Swaps in a nanobody against a Virgibacillus TseB-like domain

The nanobody covers a face of beta strands, where aromatic side chains lie beside glutamates, along with the C-terminal tail of its target, the cell wall elongation regulator TseB-like domain-containing protein from Virgibacillus. Nothing here is measured; every structure and outcome is computed.

Target sequence: MYHDIQTSKTTGFSYTKNKVLHETELQEVDSISRFQGKTEYHVVRGSTKKGEDKFVFVPIDKESEKLTIIDASKMISKKNIMEQWKQQCNNCELVEIIPAMVKDKPLWELTYKDSSGRYIFDYLSIYDGTRYEQFRLKSMFN

Starting nanobody: QVQLVESGGGLVQAGGSLRLSCAASGSIGIILAMGWYRQAPGKQRELVAAILPSGRTLYADSVKGRFTLSRDNAKNTVYLQMNSLKPEDTAVYYCNVKTDEDYWGQGTQVTVSS

Numbering is sequential along each chain and follows no antibody scheme. At the start, the binder's CDR2 lies across the strands, while its framework residues Y37, Q44 to L47 and W104 hold the tail. Each mutant is built on, and compared with, the running best.

1. In silico, L52->I should raise affinity for the target. This CDR2 residue rests against target F121 and F135 before and after the swap. The partners do not explain the gain, though the beta-branched shape may fit the rings better. I52 is carried forward.

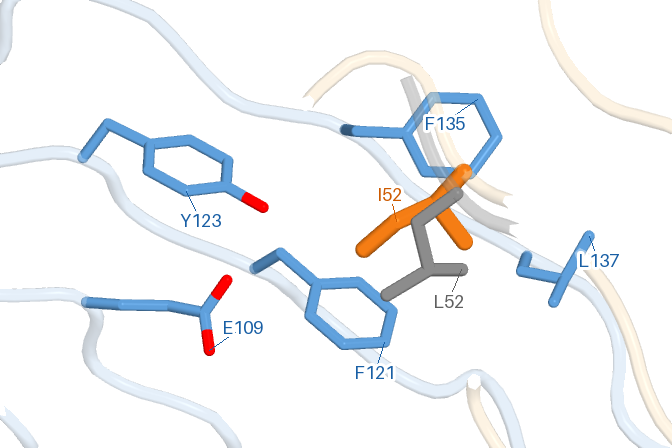
L52->I near target F121, Y123 and F135, with the old side chain gray, the new one orange and target residues blue. These views use one predicted model apiece and draw its polar contacts as dashes; a bond that most other predictions lack is treated as absent in the text.

2. Honestly, the I52->F + P53->V + K98->V mutant looks like a large step backward in predicted binding. The nanobody adopts a different pose. F52 trades target F135 for Y119, its neighbor V53 leaves F135 for target F35 and Q36, and V98 in CDR3 moves from F135 to target L137. Abandoning that ring may be costly, but no single swap can be blamed.

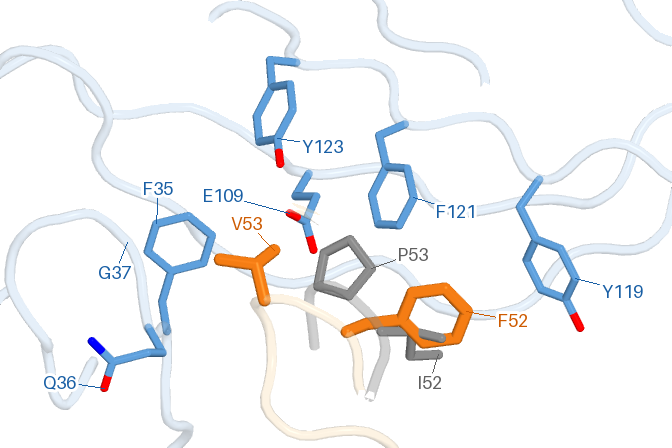
I52->F and P53->V near target F35, Q36, Y119 and F121, with the old binder laid onto the new pose.

3. The L32->T + P53->R variant is predicted to show stronger binding than the running best. In CDR1, L32 only grazes target F135, whereas T32 settles against it. R53 keeps proline's contact with that ring and adds a salt bridge to target E133, despite the nearby positive charge of target K103. Binder I52 also gains target Y123 and L137. The swaps share the credit, and both are kept.

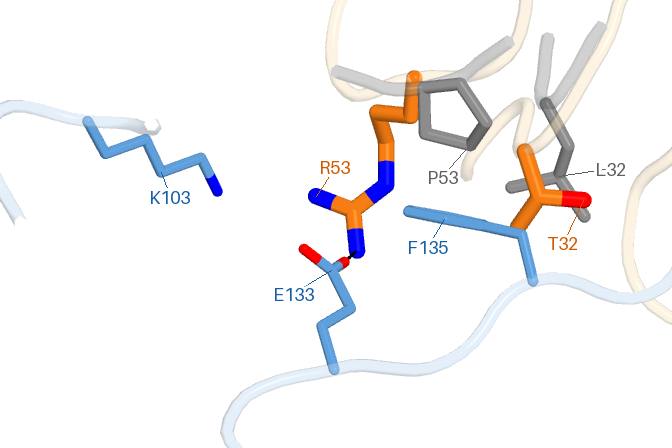
P53->R and L32->T with target K103, E133 and F135.

4. Predicted affinity for the I52->P + R56->S + K98->N variant goes down sharply. In CDR2, R56 forms salt bridges with target E96 and E109, while serine offers just a hydrogen bond to E109. P52 loses target Y123 and L137, and position 98 stays peripheral. Binder Y37 and Q44 also give up contacts with the tail, so the damage may have several sources.

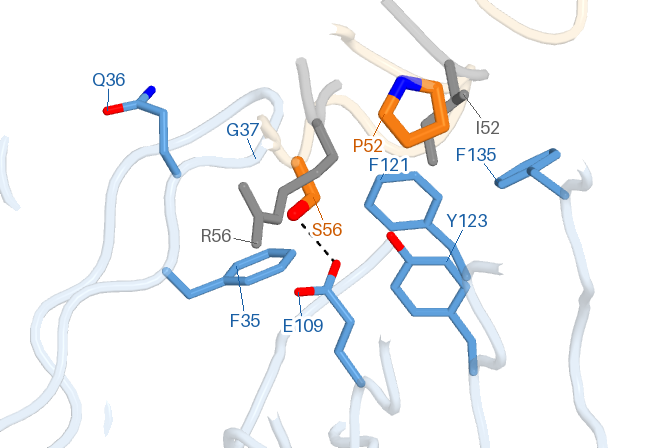
R56->S and I52->P with target E109, F121, Y123 and F135.

5. The T57->I + K98->L variant's modelled grip on the target is about as tight as before. CDR2 position 57 has no lasting partner either way, and leucine at 98, like lysine, only brushes target R136 and L137. The added hydrophobic surface apparently finds little to cover. Neither swap is kept.

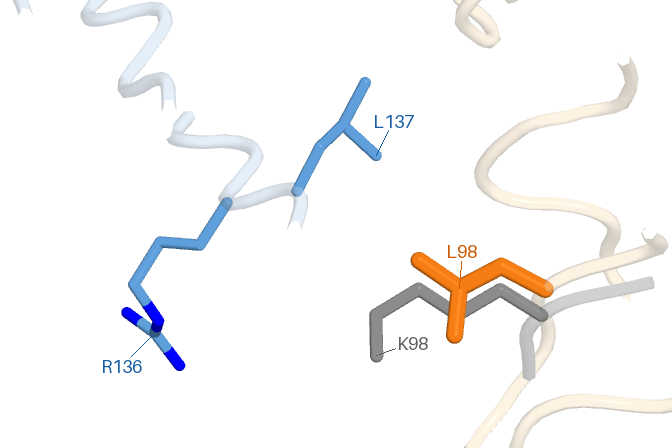
K98->L beside target R136 and L137.

6. In silico, R53->V should lower affinity for the target. Valine still touches target F135 but cannot pair with E133, and binder I52 slips off F135. A small hydrophobic side chain seems a poor match for this spot, where charged residues border the ring.

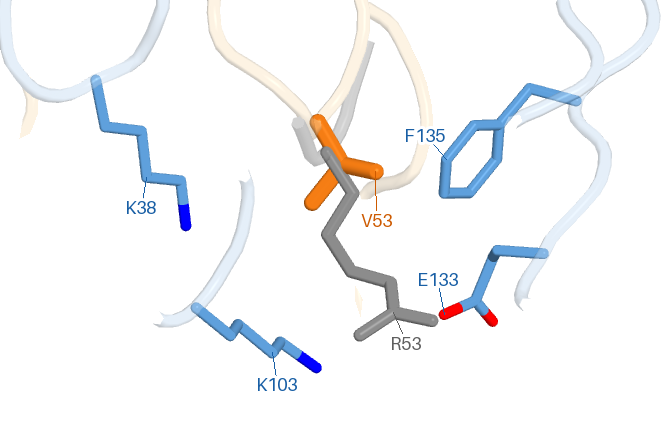
R53->V with target K38, K103, E133 and F135.

7. The R53->L + S54->R mutant looks like a major setback in the predictions. The salt bridge to target E133 passes from position 53 to its CDR2 neighbor, R54. However, R54 sacrifices serine's hydrogen bonds to target Y123 and the K38 backbone, and brings positive charge close to that lysine. Binder I52 also loses target F135 and L137. The relocated bridge apparently cannot cover these costs.

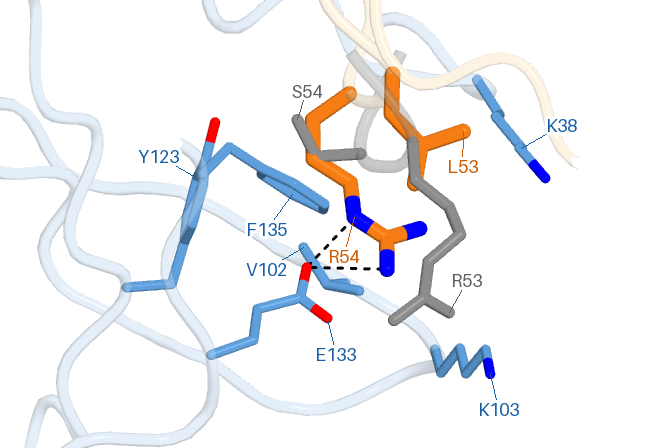
S54->R and R53->L with target K38, Y123, E133 and F135.

8. The R56->N variant is expected to bind far more weakly than the running best. Asparagine hydrogen-bonds to target E109 and, through its backbone, to Q36, but the salt bridges to E96 and E109 and the contact with F121 disappear. Binder I52 loses target F135 too. A short, neutral, polar residue seems unable to replace arginine's reach and charge at this acidic patch.

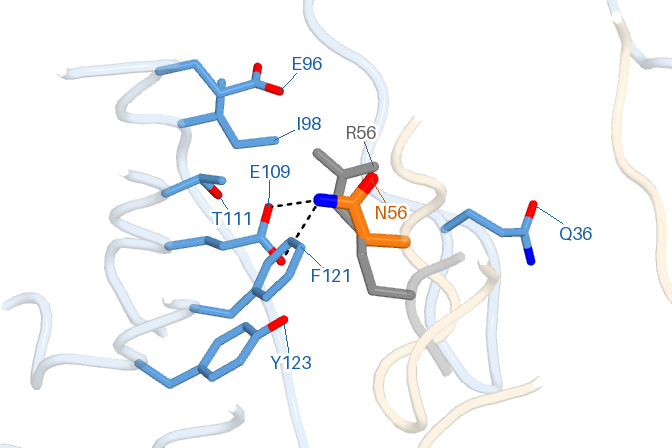
R56->N with target Q36, E96, E109 and F121.

9. Predicted affinity for the R53->N variant stays about the same. Asparagine gives up the bridge to target E133 but stays on F135 and gains a backbone hydrogen bond with K38, while binder R56 picks up target F35. The bridge thus appears replaceable when other contacts compensate, perhaps helped by less repulsion from target K103. The running best keeps R53.

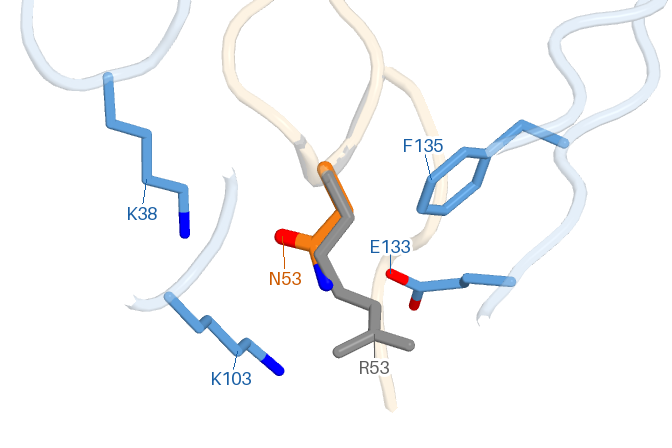
R53->N with target K38, K103, E133 and F135.

10. The R53->W + R56->N + K98->R variant's computed grip is looser than before. Tryptophan spreads over target V102, Y123, Y132, E133 and F135, but positions 53 and 56 lose their salt bridges, and R98 remains marginal. The drop is smaller than with R56->N alone, so the broad tryptophan contact may repay part of the loss, though no mutant isolates it.

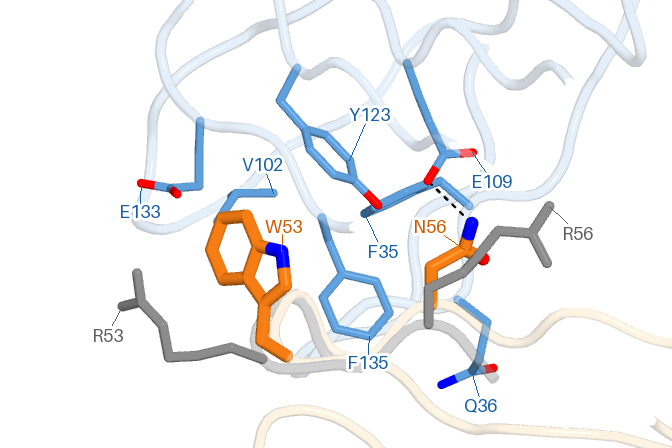
R56->N and R53->W with target Q36, E109, Y123, E133 and F135.

11. In silico, R53->K + S54->G + D102->Y should reduce affinity. Lysine preserves the bridge to target E133, and Y102 in CDR3 adds target L137 and K138 to its contact with F141. Glycine keeps the backbone bond to target K38 but has no side chain to meet V102 or Y123. That gap, with thinner packing by binder I52 and R56, plausibly outweighs the gains.

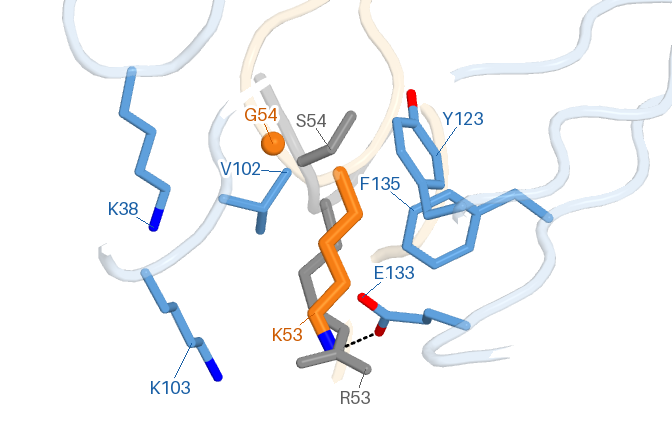
S54->G and R53->K with target K38, V102, Y123 and E133.

12. Honestly, the G55->Y + R56->K mutant looks like a long step backward in modelled affinity. In CDR2, Y55 presses on target Q36, G37 and K38, which glycine only skims, and K56 retains arginine's partners. These local contacts do not explain the drop. The loop may need glycine's flexibility, and elsewhere binder Q44, R45 and I52 lose packing against target M140, F141 and Y123, respectively.

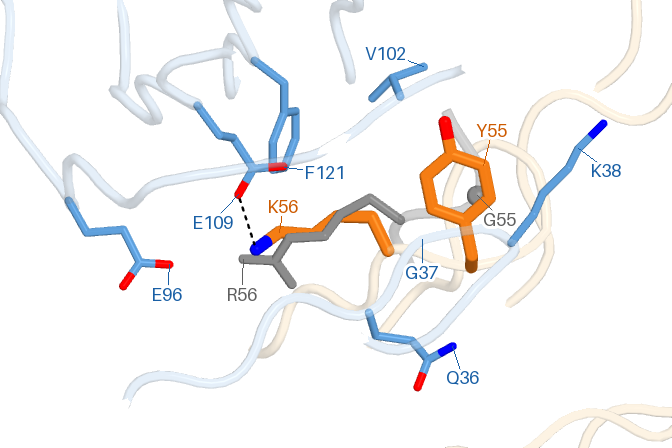
R56->K and G55->Y with target Q36, K38, E96 and E109.

13. The T32->E + I52->F variant is expected to bind much more weakly than the running best. T32 and I52 both touch target F135 beforehand, but the mutant cannot be placed reliably, so its contacts are unknown. A charge beside the ring or extra bulk at 52 could be responsible. F52 also appears in mutant 2, which casts suspicion on it without isolating it.

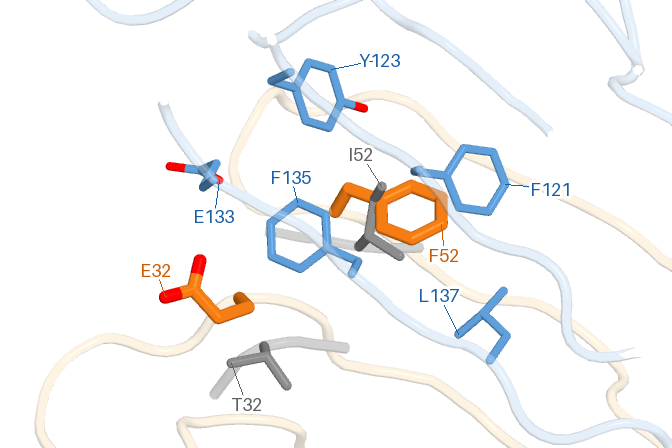
I52->F and T32->E with target F121, Y123, E133 and F135.

14. Predicted affinity for the T32->A variant goes down. Threonine lies against target F135, whereas alanine scarcely reaches it. This lone swap suggests that position 32 contributes when its side chain has the size and shape to meet the ring.

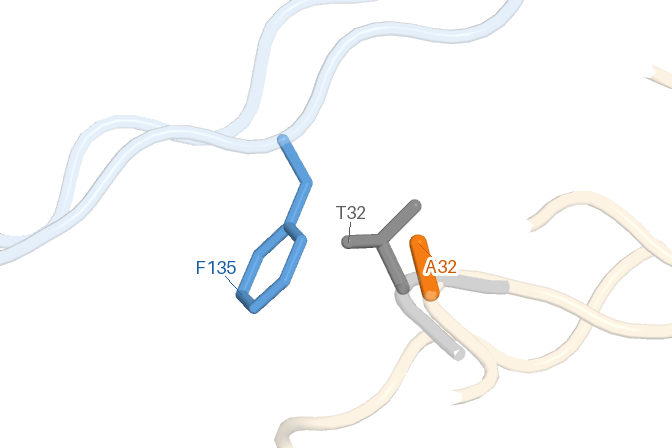
T32->A beside target F135.

15. The R53->H variant's predicted grip is looser than before. Histidine stays on target F135 and replaces the salt bridge to E133 with a hydrogen bond. Binder I52 loses target Y123, and binder R56 exchanges target F121 for F35. Since neutral asparagine is tolerated at 53, this disturbed packing may matter more than the missing charge.

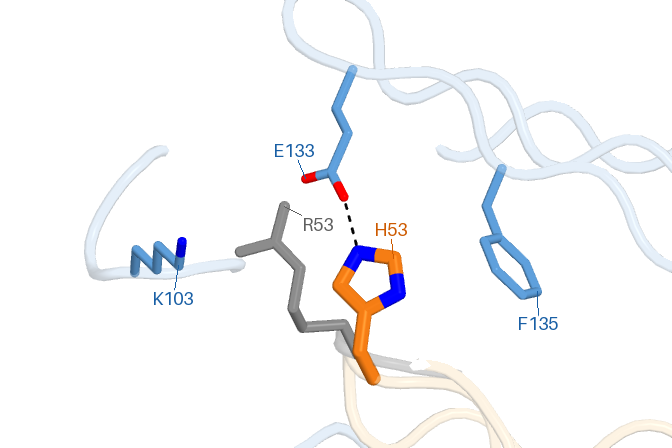
R53->H with target K103, E133 and F135.

16. In silico, T32->I + R56->I + K98->L should raise affinity for the target. The pose shifts, and I56 lies against target E96 and I98 without arginine's salt bridges. I32 holds target F135, while L98 stays at the fringe. Binder I52 trades target Y123 and F135 for T111. At the tail, binder Y37 gains packing against target K138, and binder Q44 meets F141 but loses its hydrogen bond to N142. Nonpolar contact may replace charge pairing in this pose, though no swap earns the credit alone. All three are kept.

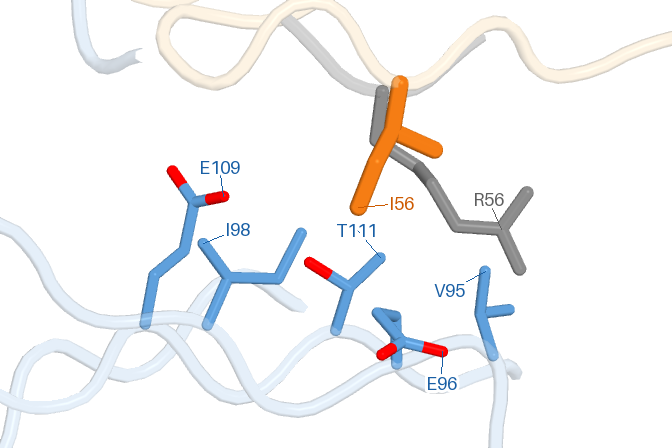
R56->I near target E96, I98, E109 and T111, with the old binder laid onto the new pose.

Mutant 16 is the overall best. It differs from the start by L32->I + L52->I + P53->R + R56->I + K98->L, and is predicted to bind far better, with a confidently modelled interface.

Final nanobody: QVQLVESGGGLVQAGGSLRLSCAASGSIGIIIAMGWYRQAPGKQRELVAAIIRSGITLYADSVKGRFTLSRDNAKNTVYLQMNSLKPEDTAVYYCNVLTDEDYWGQGTQVTVSS

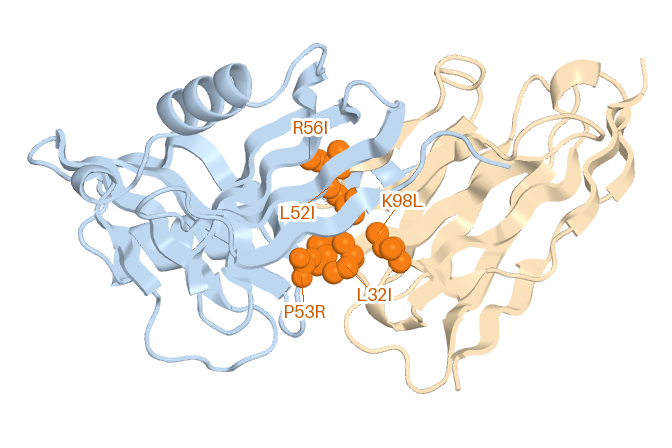
The whole final complex, with the target pale blue, the binder pale orange and side chains that differ from the start as orange spheres.

The predictions favor a binder that covers the target's aromatic strand face with medium-sized, branched side chains: threonine or isoleucine at 32 against target F135, isoleucine at 52 against target F121, and L58 against target Y119 and F121. The framework holds the tail, with binder Y37, Q44, R45 and W104 around target F141, although no swap tests these positions.

At binder position 53, arginine or asparagine is favored over valine or histidine. In the final pose, R53 meets target F35, Q36 and Y123 instead of E133, and binder S54 hydrogen-bonds to target E109. Position 56 does well with arginine paired to the target's glutamates or, alongside I32 and L98 in the shifted pose, with isoleucine. Position 98 seems to contribute little.

The predictions argue against alanine at 32 and especially asparagine at 56. With less certainty, because the swaps come in combinations, they also disfavor glutamate at 32, phenylalanine or proline at 52, serine at 56, and replacing the binder's small S54 and G55.